# Side-chain changes in a minibinder against a Bacillales lipoprotein

The target is a host cell surface-exposed lipoprotein from Bacillales, or possibly one domain of it.

Target sequence: MKVPDSHYPKVLTWWGSGTFFTNSTVSQKQAVAMAEQYLSFMAFSKSGLIDQLEFEGFSTEDATYGVENISVDWQEQAVTKAEEYLDFMAFSRQGLIDQLVFEGFSKEHAAYAASQVGL

Starting binder: MSKKPSLRKKANLVIRFVVGNSKMKELPEGKKEEMKKLVKEMMEGGSDKEIEKKLKKMKKLLKELPDEFFPKARKIVKKILENQ

Modelled complex:
Amino acid sequence: MKVPDSHYPKVLTWWGSGTFFTNSTVSQKQAVAMAEQYLSFMAFSKSGLIDQLEFEGFSTEDATYGVENISVDWQEQAVTKAEEYLDFMAFSRQGLIDQLVFEGFSKEHAAYAASQVGL
Amino acid sequence: MSKKPSLRKKANLVIRFVVGNSKMKELPEGKKEEMKKLVKEMMEGGSDKEIEKKLKKMKKLLKELPDEFFPKARKIVKKILENQ
């Protein structure tokens, strides 16, 4: 048997099971979960998703934790958001880049996304 | 330490949940054009008072639609305007 879970003490380890307190609070775990829920519905920039979690009532620290502790391709998010914008209305290349930057995407990701959607 | 986002930045939360929403395709053409115009005006920005006026127009437009249209945008607009 592995090390027993004598472990209600702060020392420890892994006791086990699917319960765990190492490295995150309940609020931080909820921030991770909510960030994942938002990404299942639509594309976000990193800073835009942090802003959305803050709007939901998370502190900046917990919102940042939630977004930094998920695995996301932010460049691909920019492409998806660009596709959403072009389905919604017409843009010039620079107009689309400007809106994506306002959404919080880097200039490099916004330019990449504009090229990927044919602008 | 958190700072209050500008009203333009809060308005962008509304824009996100309108843009790309499949219910746009289900709108009557007049409502679709009204929504596109309003989103464009909100993206152009302006003073907080001008943006607040556009958010109030958005709230009114959303109330004219069936309740299942844009539920997240409705919640966000209401919360933003209640905090002004």

Every structure and binding outcome here is a prediction, and none comes from measurement.

## Arg16Gln

What happens when Arg16, in the binder's first helix, becomes glutamine?

Result: The predicted effect is strongly positive. Arg16 lies against target Met42 and Phe44 and forms a salt bridge with Glu103. Gln16 still touches Glu103 but hydrogen-bonds to target Lys81, while binder Lys9 and Phe17 gain contact with target Phe102 and Phe44, respectively. With both a lysine and a glutamate nearby, a neutral amide plausibly fits better than another positive charge. This variant becomes the working design.

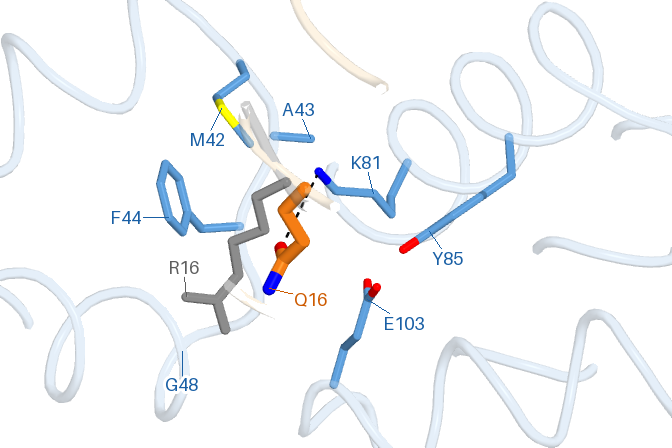
Arg16Gln, with the old side chain gray, the new one orange, and target residues including Met42, Lys81 and Glu103 blue. Dashes in these pictures mark polar contacts in a single prediction; the discussion ignores those that don't recur across predictions.

## Asn12Trp

How does tryptophan fare in place of Asn12, a turn earlier in the same helix?

Result: It scores far below the working design. Asn12 hydrogen-bonds to target Gln99 and Glu103 and rests against Phe102. The variant cannot be placed reliably on the target, so its contacts are unknown, though a bulky indole may suit this polar spot poorly. Asn12 stays.

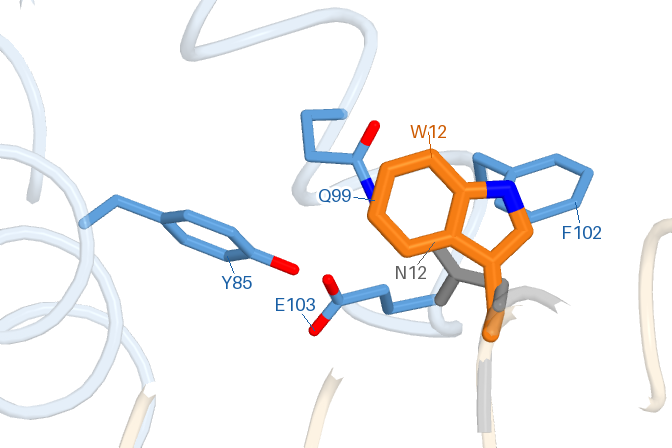
Asn12Trp beside target Tyr85, Gln99, Phe102 and Glu103.

## Asn12Met

What does methionine do at binder position 12?

Result: It is expected to hurt badly. Again, no dependable binding arrangement emerges. Methionine is slimmer and more flexible than tryptophan but cannot reproduce the amide's hydrogen bonds to target Gln99 and Glu103, which suggests that polarity matters here. The change is dropped.

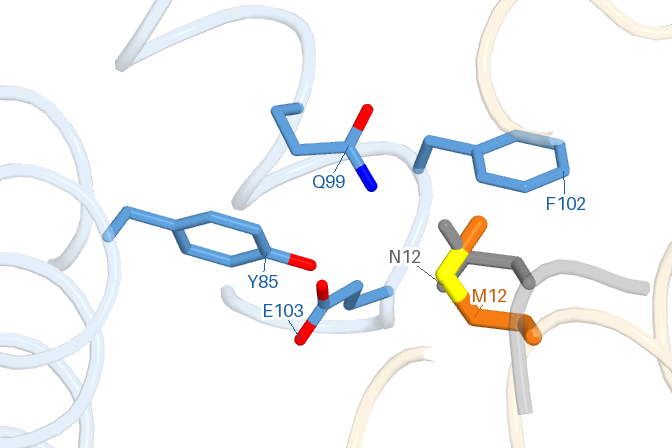
Asn12Met among target Tyr85, Gln99, Phe102 and Glu103.

## Lys10Ser/Gln16Arg

What follows if the binder's first helix takes serine at 10 and arginine at 16?

Result: The predicted effect is strongly negative. Neither lysine nor serine at 10 makes lasting contact with the target. Arg16 regains the salt bridge to target Glu103 and touches Phe44 and Gly48, but gives up the hydrogen bond to Lys81. Binder Asn12 also loses its bond to Glu103. Given the first variant, arginine is the likelier cause, although serine is not tested alone. Neither change is kept.

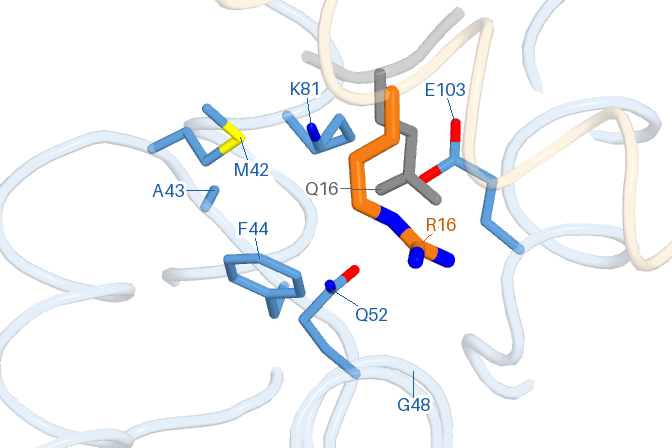
Gln16Arg near target Phe44, Gly48, Lys81 and Glu103.

## Val19Gly

How does the design respond to glycine in place of Val19, late in its first helix?

Result: The variant scores far below the working design. Val19 nestles against target Glu84, Tyr85 and Phe88, and with glycine the modelled complex becomes uncertain. Removing the side chain probably leaves those aromatic rings without a nonpolar partner, and may loosen the helix too. Val19 remains.

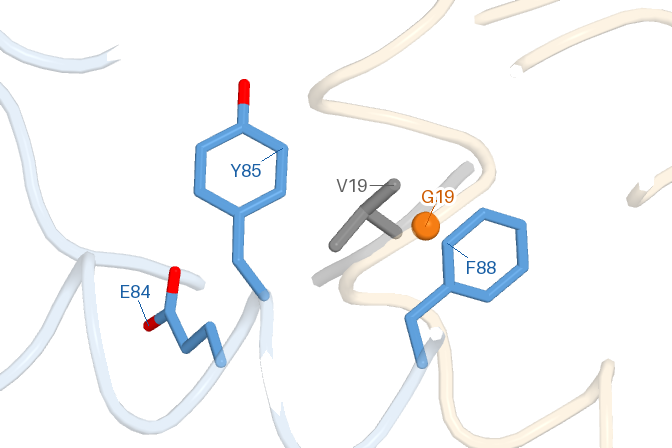
Val19Gly facing target Glu84, Tyr85 and Phe88.

## Pro5Leu/Ile76Glu

What comes of placing leucine in the binder's opening loop and glutamate in its fifth helix?

Result: Together they are expected to help. Pro5 has no consistent partner, whereas Leu5 reaches target Asp51. Glu76 lies against target Phe55, as isoleucine did. Elsewhere, binder Lys25 gains a salt bridge to target Asp87, and binder Phe17 loses contact with target Phe44. The added contacts may explain the gain, but neither change can be credited alone. Both enter the working design.

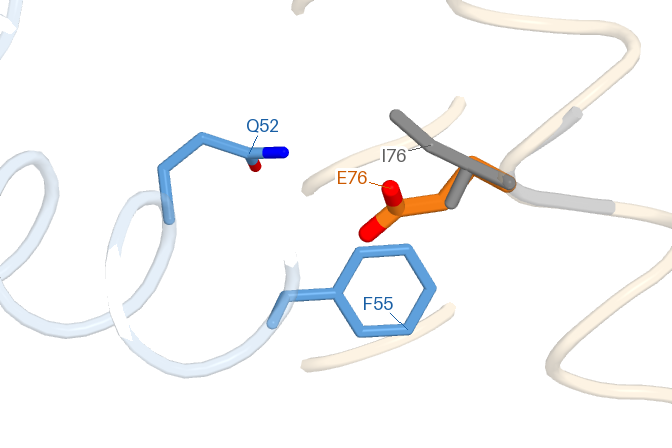
Ile76Glu beside target Gln52 and Phe55.

## Gly20Tyr

What is the effect of tyrosine at Gly20, where the binder's first helix ends?

Result: The predicted effect is about neutral. Gly20 only grazes target Phe41 and Glu84, while Tyr20 packs against Phe41 and Met42. Binder Leu5 and Ile80 also pick up target Phe55. The contacts do not explain why this extra packing brings no gain. Glycine is retained.

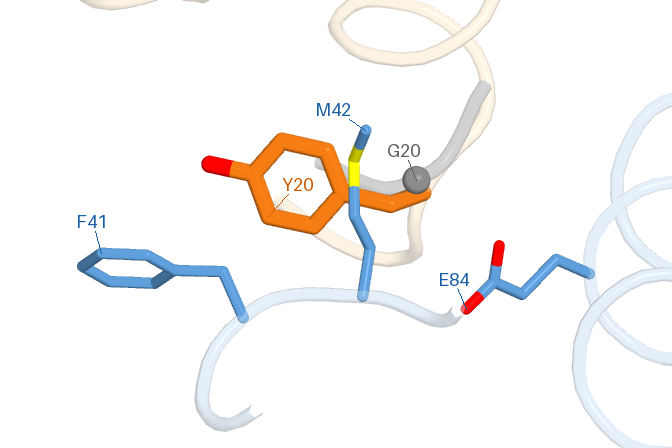
Gly20Tyr with target Phe41, Met42 and Glu84.

## Lys79Glu

What happens when Lys79, in the binder's fifth helix, becomes glutamate?

Result: This is expected to hurt greatly. Lys79 lies along target Phe55 and hydrogen-bonds to its backbone. Glu79 holds no stable contact, and the binder shifts, with its Leu5 leaving target Asp51 and its Arg8 and Lys9 leaving target Phe102. Lysine can donate a hydrogen bond to a backbone carbonyl and charged glutamate cannot, so an anchor is probably lost. Lys79 stays.

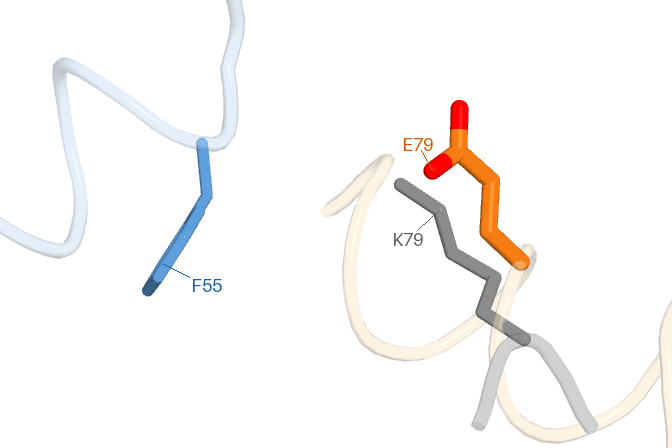
Lys79Glu next to target Phe55.

## Gln16Asp

How does aspartate compare with glutamine at binder position 16?

Result: It scores far below the working design. Gln16 touches target Met42 and Glu103 while hydrogen-bonding to Lys81, but the aspartate variant yields no trustworthy placement. Although an acid might pair with Lys81, this one may be too short, or be repelled by Glu103. Glutamine is kept.

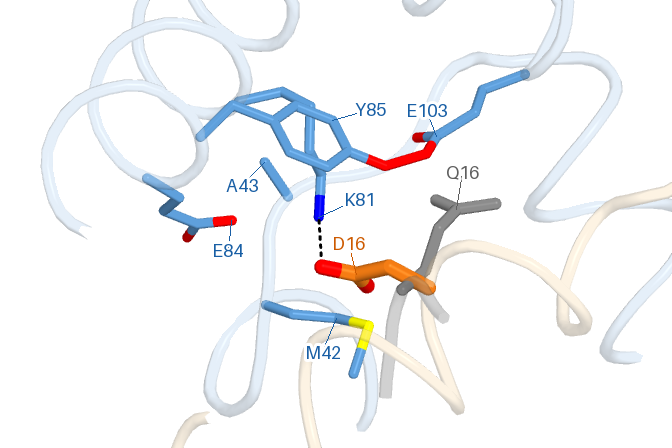
Gln16Asp among target Met42, Lys81, Glu84 and Glu103.

## Asn12Trp, with Leu5 and Glu76 present

What does tryptophan at 12 do now that the binder carries Pro5Leu/Ile76Glu?

Result: The predicted effect is again strongly negative. This time the contacts can be read: like asparagine, Trp12 touches target Phe102 and hydrogen-bonds to Glu103, but it bonds to Tyr85 in place of Gln99. Binder Gln16 also gains a bond to Tyr85 and loses its packing against Glu103. Losing the Gln99 bond or disturbing Gln16 may outweigh the additions, which include a salt bridge from binder Lys9 to target Asp51. Asn12 remains.

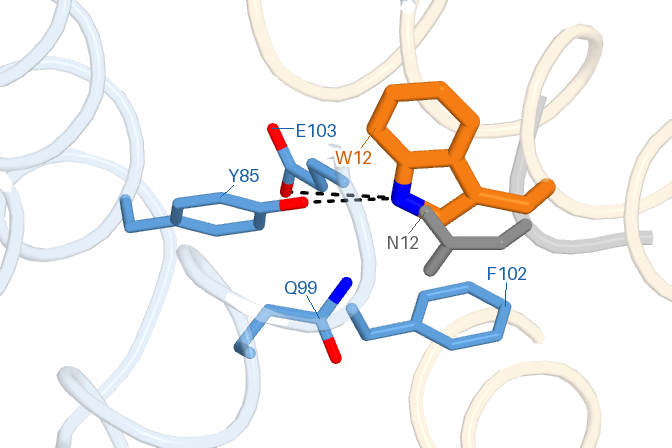
Asn12Trp surrounded by target Tyr85, Gln99, Phe102 and Glu103.

## Gln16Leu

What if binder position 16 carries leucine?

Result: The change is expected to hurt considerably. Leu16 lies against target Phe44, Lys81 and Glu103, but lacks glutamine's contact with Met42 and hydrogen bond to Lys81. Covering charged groups without offering them a polar partner is probably costly. The working design is unchanged.

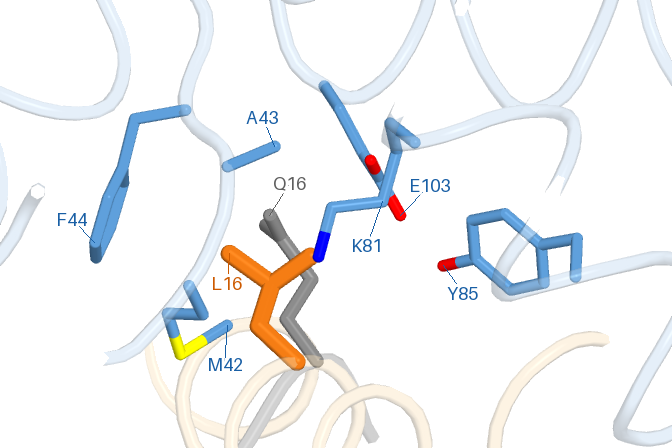
Gln16Leu near target Met42, Phe44, Lys81 and Glu103.

## Met43Ser

How does serine fare in place of Met43, in the binder's third helix?

Result: The variant scores far below the working design. Met43 reaches target Phe91 and Gln99, and with serine the prediction settles on no reliable complex. A short, polar side chain presumably cannot supply the same reach or nonpolar surface. Met43 is retained.

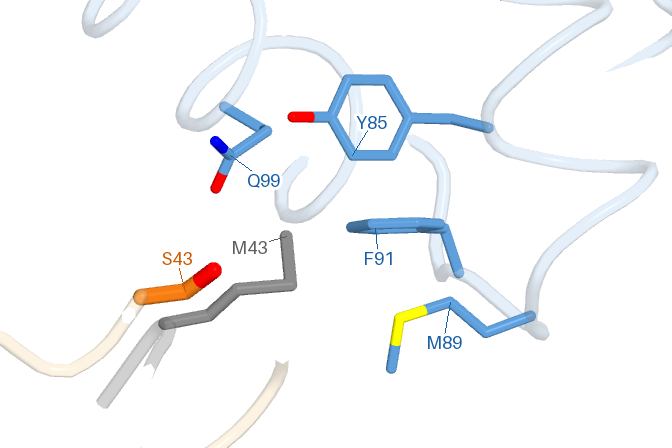
Met43Ser facing target Tyr85, Met89, Phe91 and Gln99.

## Gly20Ala

What does alanine do at binder position 20?

Result: The predicted effect is positive. Where glycine only brushes target Phe41 and Glu84, the new methyl group rests on Met42. Tyrosine also reaches Met42 without a gain, so that contact alone is not the explanation. Alanine may succeed by adding little bulk while favoring a helical backbone. Ala20 joins the working design.

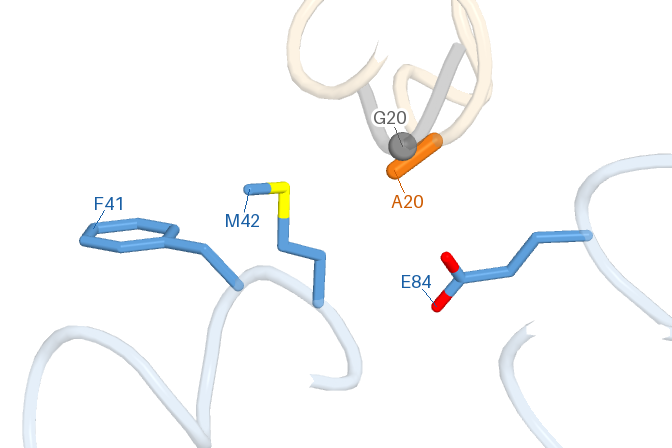
Gly20Ala beside target Phe41, Met42 and Glu84.

## Met24Leu

What follows from exchanging Met24, in the binder's second helix, for leucine?

Result: It scores about level with the working design. Both side chains lean on target Phe88, which seems to accept either nonpolar shape from this direction. The change is not carried forward.

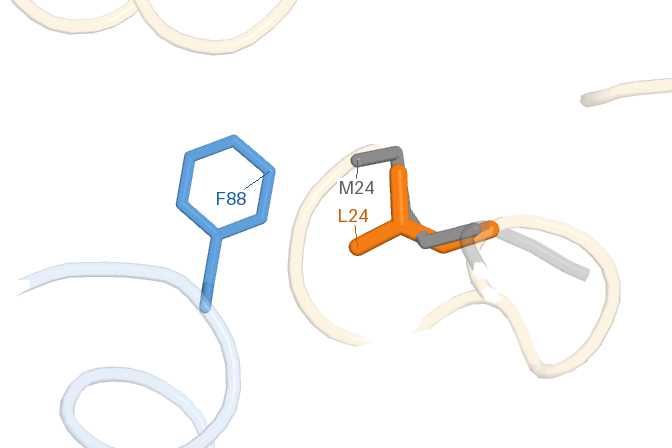
Met24Leu next to target Phe88.

## Met35Leu

How does the same exchange play out at Met35, in the binder's third helix?

Result: It is expected to make little difference. Methionine and leucine each just skim target Phe88, so this position probably contributes little to the interface. Met35 stays.

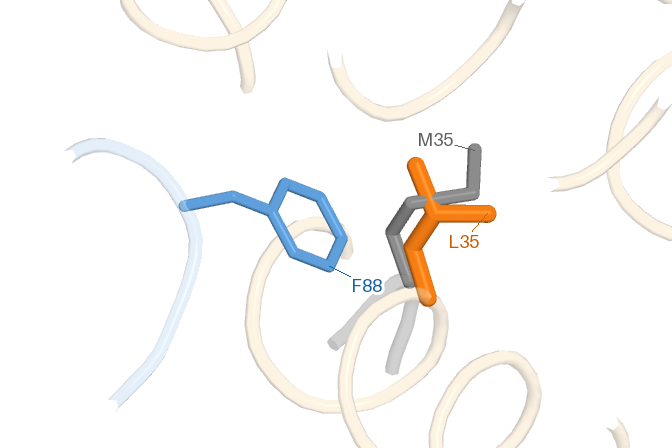
Met35Leu with target Phe88.

## Val19Asn

What happens with asparagine at binder position 19?

Result: A large negative effect is predicted. Asn19 keeps valine's contacts with target Tyr85 and Phe88 but loses Glu84. The binder moves on the target, and its Lys40 parts from target Met89. A polar amide is probably a poor substitute for valine's methyl groups against the aromatic rings. Valine is kept.

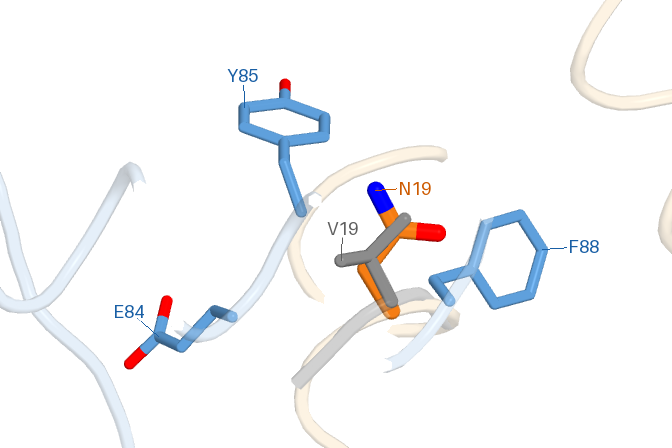
Val19Asn near target Glu84, Tyr85 and Phe88.

## Gln16Arg

How does arginine at 16 fare as a single change, now that the binder carries Ala20?

Result: It scores below the working design. Arg16 touches target Phe44 and engages Glu103 through both a salt bridge and a backbone hydrogen bond, but glutamine's links to target Met42 and Lys81 disappear. This supports the inference that partnering Lys81 is worth more here than pairing charges with Glu103. Gln16 remains.

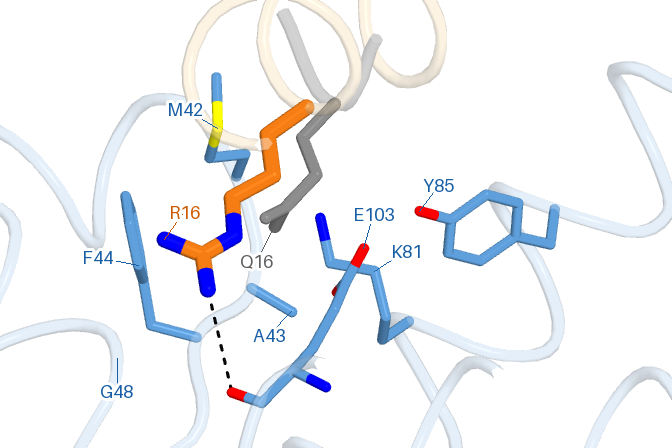
Gln16Arg among target Met42, Phe44, Lys81 and Glu103.

## Val19Thr/Val39Thr

What if threonine replaces both Val19 in the binder's first helix and Val39 in its third?

Result: The pair is expected to hurt. Thr19 stays against target Tyr85 and Phe88 but loses Glu84, while Thr39 keeps valine's contact with Phe88. Binder Met43 loses target Gln99, and binder Glu76 gains a hydrogen bond to target Gln52. Threonine has nearly valine's shape, so the likely cost is putting hydroxyl groups on a nonpolar patch, though the two changes cannot be separated. Neither is adopted.

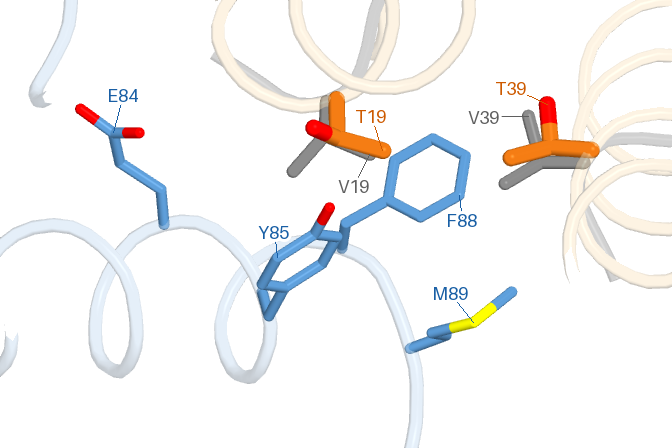
Val19Thr/Val39Thr beside target Glu84, Tyr85, Phe88 and Met89.

## Leu13Phe

What is the effect of phenylalanine in place of Leu13, in the binder's first helix?

Result: The variant scores above the working design. Leu13 touches target Gln52, whereas Phe13 spreads across Phe44, Gly48 and Asp51. Binder Phe17 and Asn21 gain contact with target Phe41, and binder Glu76 hydrogen-bonds to target Gln52. Having no side chain, Gly48 plausibly leaves room for a flat ring to settle next to Phe44. The change is kept.

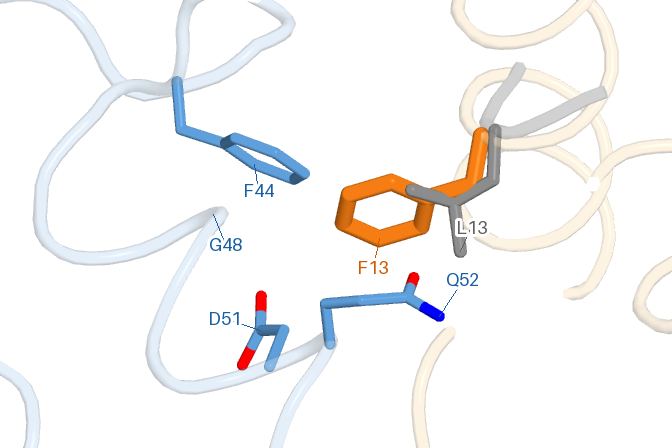
Leu13Phe with target Phe44, Gly48, Asp51 and Gln52.

## What this target wants from a binder

The best design overall carries Pro5Leu/Leu13Phe/Arg16Gln/Gly20Ala/Ile76Glu. It scores far above the starting binder, and its interface is predicted with confidence.

Final sequence: MSKKLSLRKKANFVIQFVVANSKMKELPEGKKEEMKKLVKEMMEGGSDKEIEKKLKKMKKLLKELPDEFFPKARKEVKKILENQ

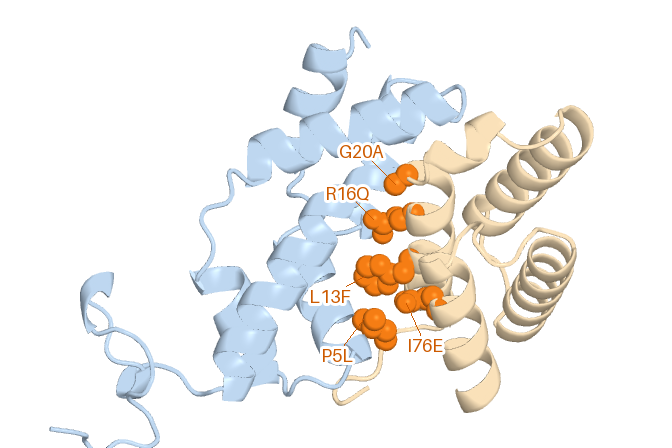
The whole final complex, with the target pale blue, the binder pale orange and the side chains that differ from the start as orange spheres.

The predictions favor neutral amides where the binder's first helix meets polar target groups: Asn12 for target Gln99 and Glu103, and Gln16 for target Lys81. Tryptophan or methionine at 12, and arginine, aspartate or leucine at 16, are all expected to weaken binding.

Around these amides, the predictions favor nonpolar side chains sized to their sites. Binder Phe13 lies over target Phe44 and Gly48, binder Ala20 meets target Met42, binder Val19 fits against target Tyr85 and Phe88, and binder Met43 reaches target Phe91. Glycine or polar residues at 19, and serine at 43, are disfavored. Binder Phe17 also packs broadly, though no variant tests it.

In the fifth helix, the predictions favor keeping Lys79 as a hydrogen-bond donor to the backbone of target Phe55, and avoiding an acid there. Binder Leu5 and Glu76 are supported only as a pair. Leucine at 24 or 35 and tyrosine at 20 are tolerated, but bring no predicted gain.